Designing a minibinder against ribosomal protein uL18

How can a small protein cover a surface that is both highly charged and partly greasy? The site on large ribosomal subunit protein uL18, from the Patescibacteria group, combines a helix rich in lysine and arginine, strands bearing aromatic side chains, and polar loops. Covering its hydrophobic patches releases water, but nearby charges that lose their water need new partners. All structures and outcomes here are calculated predictions, and none comes from an experiment.

Target sequence: MKTKNEKRLRRKLRIRAKVSGTKDRPRMAVFRSNTSLYVQMIDDGTGRTLMAASIKGASMVNAKKLGTDIVVLAKKHHIKAVVFDRGGYRYHGVVKVLADAVREGGLLV

Starting binder, 70 residues: EVKIMDLEEMKEMLEEFIQDFENYLENGDDNYDFDFDGDEDDDEDSEEARLIAIEYILDFMKEILAAIEQ

Modelled complex:
Amino acid sequence: MKTKNEKRLRRKLRIRAKVSGTKDRPRMAVFRSNTSLYVQMIDDGTGRTLMAASIKGASMVNAKKLGTDIVVLAKKHHIKAVVFDRGGYRYHGVVKVLADAVREGGLLV
Amino acid sequence: EVKIMDLEEMKEMLEEFIQDFENYLENGDDNYDFDFDGDEDDDEDSEEARLIAIEYILDFMKEILAAIEQ
Repeated sequence: MKTKNEKRLRRKLRIRAKVSGTKDRPRMAVFRSNTSLYVQMIDDGTGRTLMAASIKGASMVNAKKLGTDIVVLAKKHHIKAVVFDRGGYRYHGVVKVLADAVREGGLLV
Repeated sequence: EVKIMDLEEMKEMLEEFIQDFENYLENGDDNYDFDFDGDEDDDEDSEEARLIAIEYILDFMKEILAAIEQ
């Protein structure tokens, strides 16, 4: 049974991670460890990273703060929309709070 | 405190994450106790789902690191 679930989970993760960003709507990639959150905005058309930020402490409070601050930076770069890329993380808890903070700050997600 | 990162700082952070995740795959270290993805019909086996998600995140970090080093 684990082989069947493993194959299905792999396909779903691969499909979701095939998100692509552009200069006008960059890919917002999220990484999380037990101790830190990391966000990177990527123009996949050119392969360039447009901006990145991190915060120590992978808490919901810090996720909200990180999302709020990255939106301020994105607006300075004239970015109005992103494609949210949760990577292999569940869209839940800290990751969801980050995405919600970005949306509340005024970026189309 | 939010830290705005330059390209060199992003590279160093990604390299550290890659090393840490590779160690987790090899040794099963419980220092990585956080939610990895499954959807609602695939959430029954969290440990195998964690390992698959970690492998995917590792590949993803290596992609981003390679793009920075261009």

Each mutant is built on the current lead, initially the starting design, and compared with it. Swaps are always in the binder, and residues of uL18 are marked as the target's.

1. Q: What does F34M/F36V do? A: Predicted affinity is about the same. Both loop rings go: F34 lies against target R32, S33, N34 and Y89, and F36 against Y89. Their replacements only graze the target, suggesting that these aromatic contacts contribute little. The starting design remains the lead.

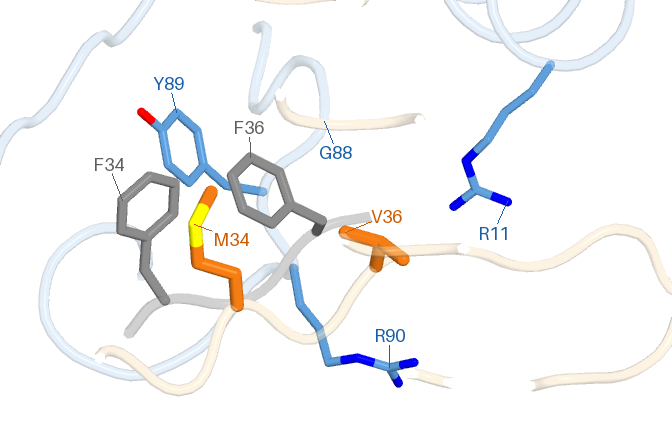
F34M/F36V near target G88, Y89 and R90, with the old binder laid onto the new pose, old side chains gray, new ones orange and target residues blue. Each close-up shows one of several predicted models, with close polar atoms joined by dashes; a bond that most other predictions lack is treated as absent in the text.

2. Q: How does D35P/I52G fare? A: The calculation shows no real preference. Loop residue 35 trades contact with target R90 and a hydrogen bond to H92 for contact with R32. In helix 2, I52 has no lasting contact to lose. A new salt bridge from binder D59 to target K12 may offset the lost bond.

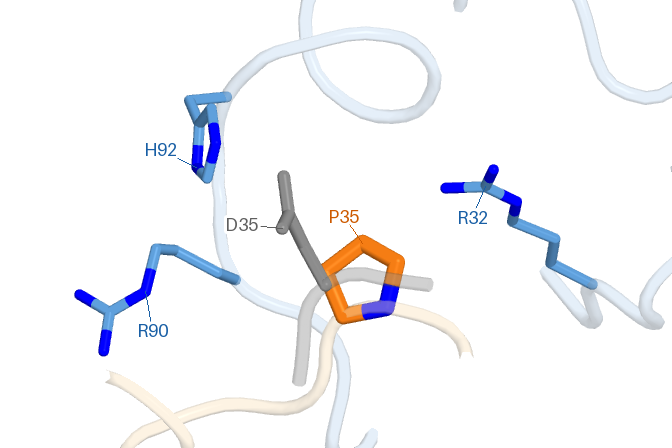
D35P with target R32, R90 and H92.

3. Q: What follows from M10T/I52F? A: Predicted affinity holds level. Threonine in helix 1 gives up most of methionine's contact with target Y38, T49 and A52, while F52 reaches target R8 and R11. Loss and gain may cancel, or both may be minor.

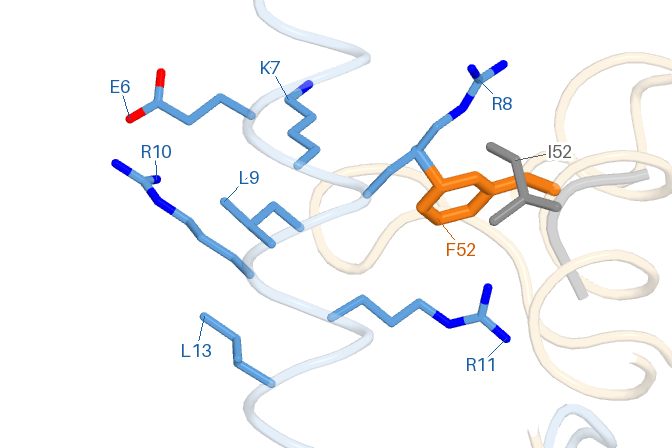
I52F with target R8 and R11.

4. Q: What about D45S/F60L, both in helix 2? A: Predicted affinity is essentially unchanged. Neither residue at 45 engages the target steadily. L60 keeps target F31 but loses R27 and A29, so the ring's longer reach appears dispensable.

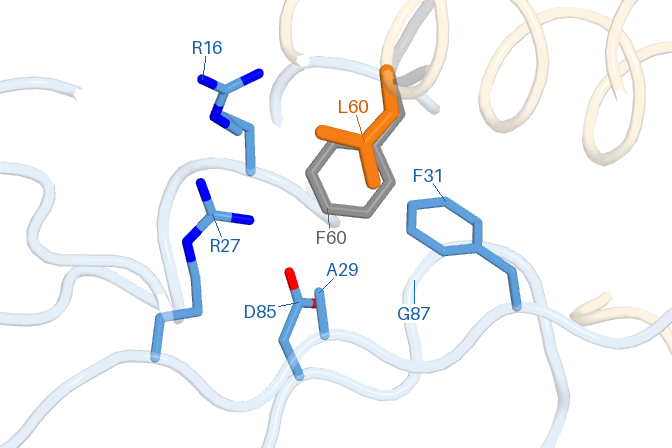
F60L with target R27, A29 and F31.

5. Q: How does I4V/F34H compare? A: The calculation rates it about equal. V4, in the N-terminal loop, still meets target L73. H34 only brushes target R32, S33 and N34, again suggesting that position 34 needs no close fit.

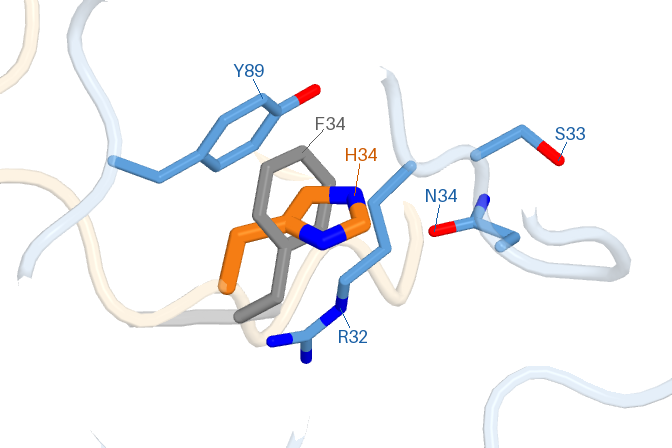
F34H with target R32, S33, N34 and Y89.

6. Q: What comes of E1K/N31Y? A: Predicted affinity stays put. Residue 1 only skims the target with either charge. Loop residue 31 hydrogen-bonds to target N34 through its backbone, which tyrosine does too.

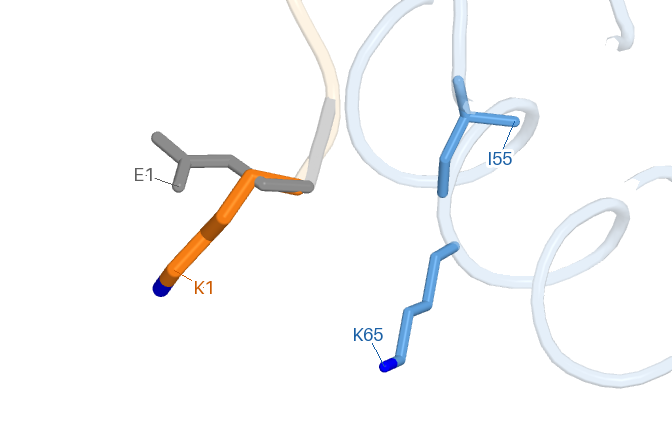
E1K with target I55 and K65.

7. Q: And E48S/I52F, in helix 2? A: There is no clear shift in predicted affinity. S48 grazes target K4 and R8, while F52 spreads across R8, R11, K12 and I15. Extra hydrophobic contact seems to earn little among these charged side chains.

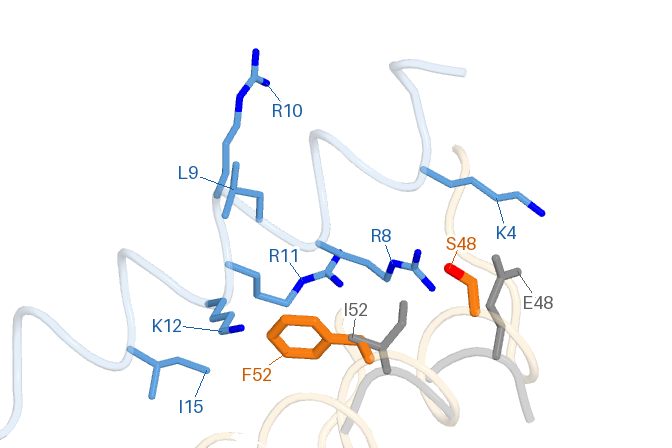
E48S/I52F with target K4, R8, R11, K12 and I15.

8. Q: What does I52V/I64K do? A: It is neither favored nor disfavored by the calculation. V52 touches target K12. Further along helix 2, K64 exchanges hydrophobic contact with target F31 and I42 for a hydrogen bond to the G47 backbone, perhaps an even trade. The starting design still leads.

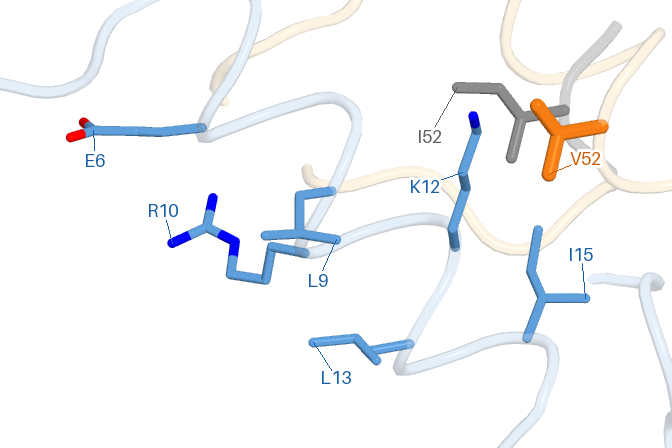
I52V with target K12 and I15.

9. Q: How does M5L/F21Y fare? A: Predicted affinity increases, and this becomes the current lead. In the N-terminal loop, L5 loses target S54 but retains Y38, A52, A53 and the backbone hydrogen bond with A52. In helix 1, F21 only grazes the target, whereas Y21 hydrogen-bonds to target Y89 and the R32 backbone. The added hydroxyl is a plausible cause, though neither swap is tested alone.

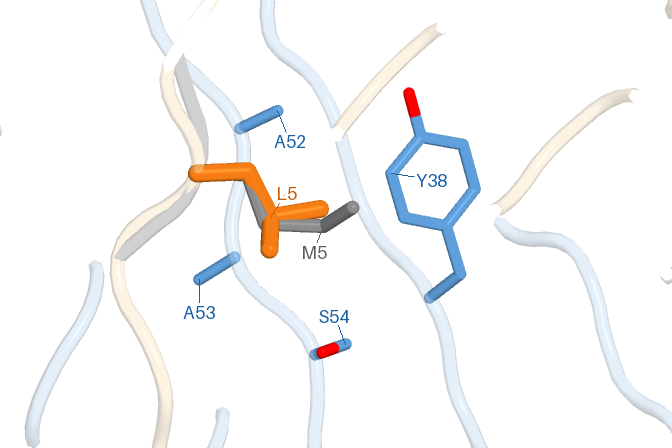
M5L with target Y38, A52, A53 and S54.

10. Q: What follows from the loop swaps Y32N/E40Y? A: Predicted affinity is much as before. N32 loosens contact with target N34, and Y40 abandons a salt bridge with target R90 to lie against R11. New hydrogen bonds from binder Y24 to target N34 may compensate. The lead is unchanged.

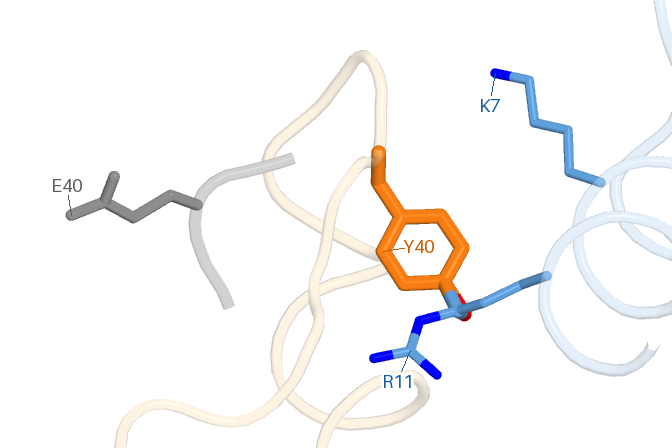
E40Y near target K7 and R11, with the old binder laid onto the new pose.

11. Q: What about L51W/A53F, in helix 2? A: The calculation finds little difference. Residue 51 stays off the target. F53 keeps target G88 and adds Y89, but binder F34 loses Y89, R32 and S33, so the bulk seems merely to redistribute contact. Neither swap is kept.

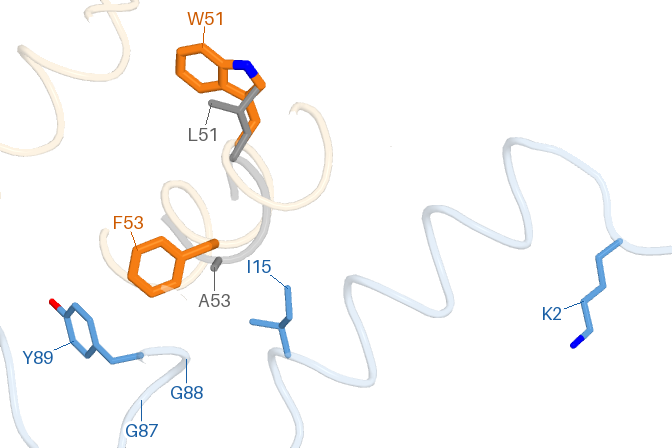
L51W/A53F with target I15, G88 and Y89.

12. Q: How does M13V/I68L compare? A: It is favored by the calculation and becomes the current lead. V13, in helix 1, still rests on target Y38, and L68, in helix 2, just reaches T49. Binder L14 gains target F31, and binder F17 gains L37. Helix 1 may sit better on the strands, but the swapped residues' own contacts explain little.

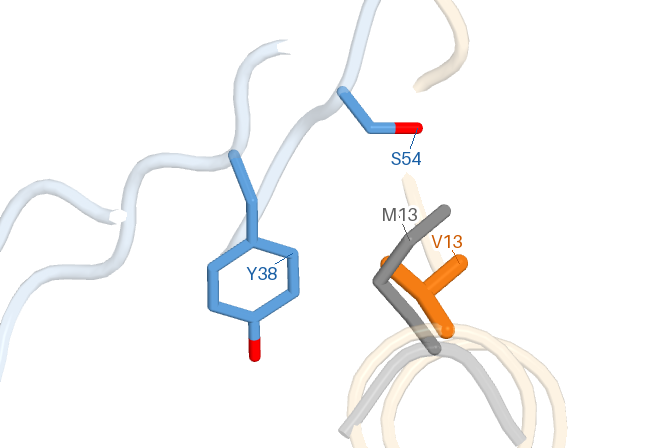
M13V with target Y38 and S54.

13. Q: What comes of I52D/I64L? A: Predicted affinity is higher, making this the current lead. In the preceding lead, I52 leans on target R8 and R11; D52 forms salt bridges with both and touches K12. L64 keeps target F31 and I42 but loses Q40. Since glycine, valine and phenylalanine at 52 bring no gain in their mutants, charge pairing is the likely explanation, although L64 may contribute.

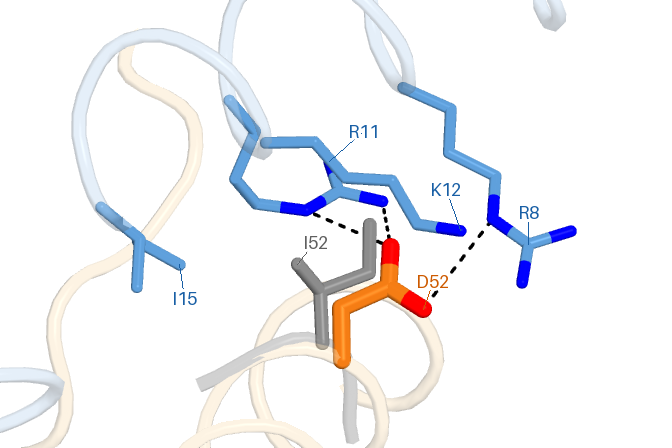
I52D with target R8, R11, K12 and I15.

14. Q: And L14Q/D43L? A: Predicted affinity decreases, so both swaps are dropped. Q14, in helix 1, keeps contact with target Y38 and adds hydrogen bonds to Y38 and Q40. Loop residue 43 loses its salt bridge with target K7 and leaves the interface. That loss, or the cost of burying an amide, may outweigh the new bonds.

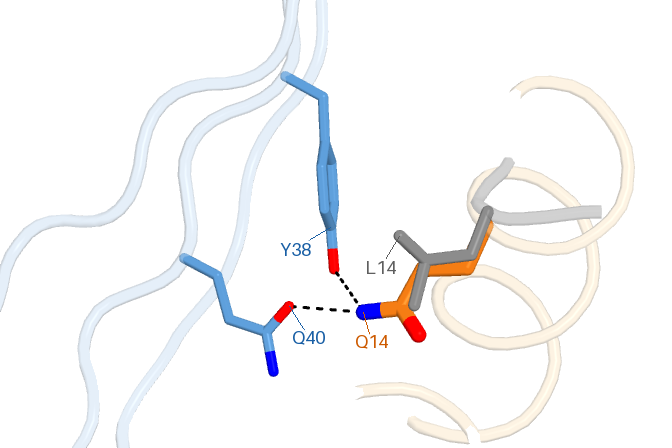
L14Q with target Y38 and Q40.

15. Q: What does D52E/A53Q do? A: It is disfavored by the calculation, and the lead stands. E52 keeps the salt bridge to target R11 but loses R8 and K12. Residue 53 moves from target G88 to I15. The longer acid may fit less well, or glutamine may suit this spot poorly, since size alone is tolerated in the A53F mutant.

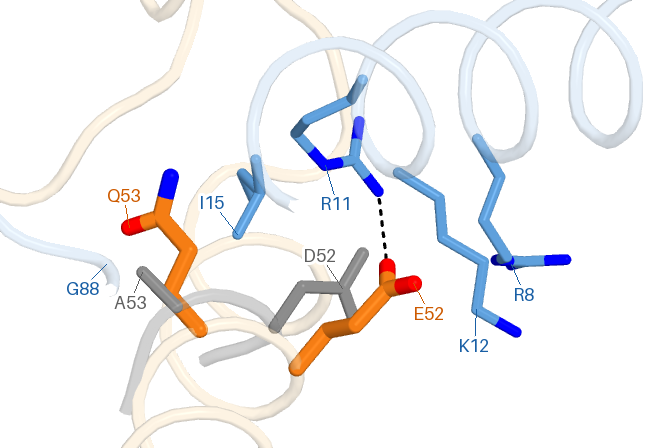
D52E/A53Q with target R8, R11, K12, I15 and G88.

16. Q: How does L5I/I57Y fare? A: Predicted affinity is far lower, and neither swap is kept. I5 preserves leucine's contacts. In helix 2, I57 nestles against target F31, G88 and Y89; Y57 retains only Y89 and hydrogen-bonds to the G87 backbone. Binder F17, F36 and D37 also lose contacts, including D37's salt bridge with target R14. The larger, polar ring probably disturbs the fit, though I5 is not excluded as a cause.

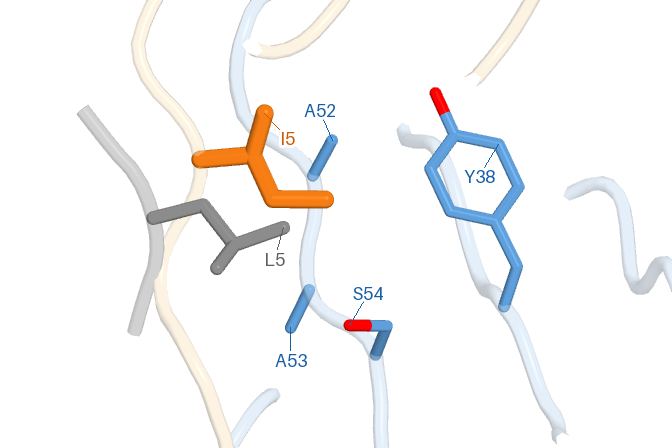
L5I with target Y38, A52, A53 and S54.

17. Q: What follows from D45E/F60Q? A: Predicted affinity increases, giving a new current lead. E45 makes firmer contact with target K4, where an acid suits the positive charge. Q60 keeps target F31 and releases R27 and A29. Leucine does the same in mutant 4 without benefit, so any help from Q60 may lie in its polarity. The contacts do not settle which swap matters.

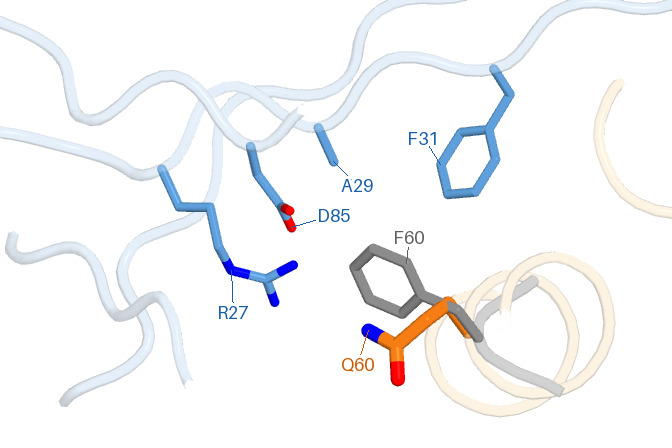
F60Q with target R27, A29, F31 and D85.

18. Q: What about L5T/Y56E? A: Predicted affinity is lower, and the lead stays. T5 keeps the backbone pairing with target A52 and adds another hydrogen bond there, but loses Y38. In helix 2, E56 keeps target I15 and R16 and gains a salt bridge with R16, but loses G87. Binder E48 also loses its salt bridge with target R8. The new polar bonds apparently fail to repay these losses.

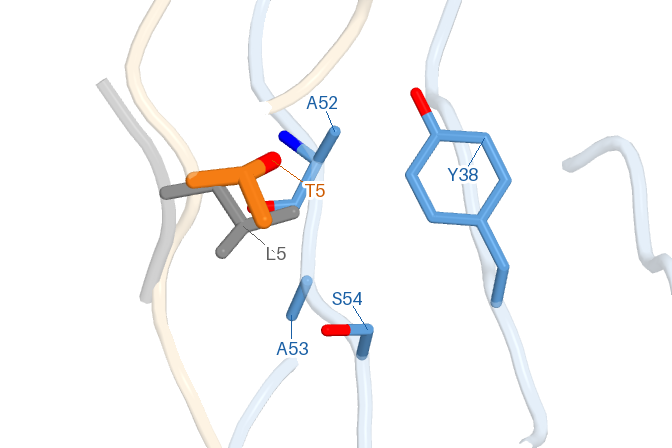
L5T with target Y38, A52, A53 and S54.

The best design is mutant 17, which carries M5L/M13V/F21Y/D45E/I52D/F60Q/I64L/I68L. Its predicted affinity is far higher than that of the starting design, and its interface is modelled with confidence.

Final binder: EVKILDLEEMKEVLEEFIQDYENYLENGDDNYDFDFDGDEDDDEESEEARLDAIEYILDQMKELLAALEQ

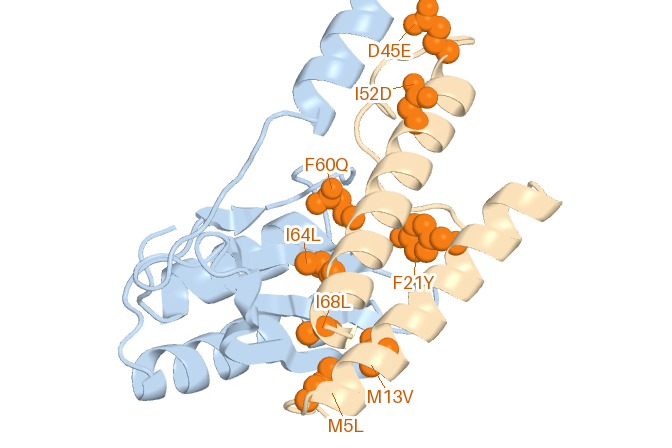
The final complex, with the target pale blue, the binder pale orange and side chains that differ from the start as orange spheres.

What does this target want? Because swaps come in pairs, each preference is an inference. On the strands, the predictions favor hydrophobic cover: binder L5, V13, L14 and F17 around target Y38, and I57, M61 and L64 around target F31. Binder K3 and L5 add backbone pairing with target S54 and A52. At binder position 21, they favor a tyrosine that can hydrogen-bond to target Y89 and the R32 backbone.

Along the basic helix, the predictions favor acids: binder D52 at target R11, E48 at R8, D43 at K7, E45 beside K4, and D37 between R14 and loop residue R86. Binder positions 1, 34, 36 and 51 appear tolerant, and 60 needs no ring.

The disfavored mutants advise most strongly against tyrosine at binder position 57, and also against polar replacements at 5, 14, 53 and 56, removing the acid at 43, or lengthening it at 52. A new hydrogen bond or salt bridge does not ensure higher predicted affinity when it displaces an existing fit.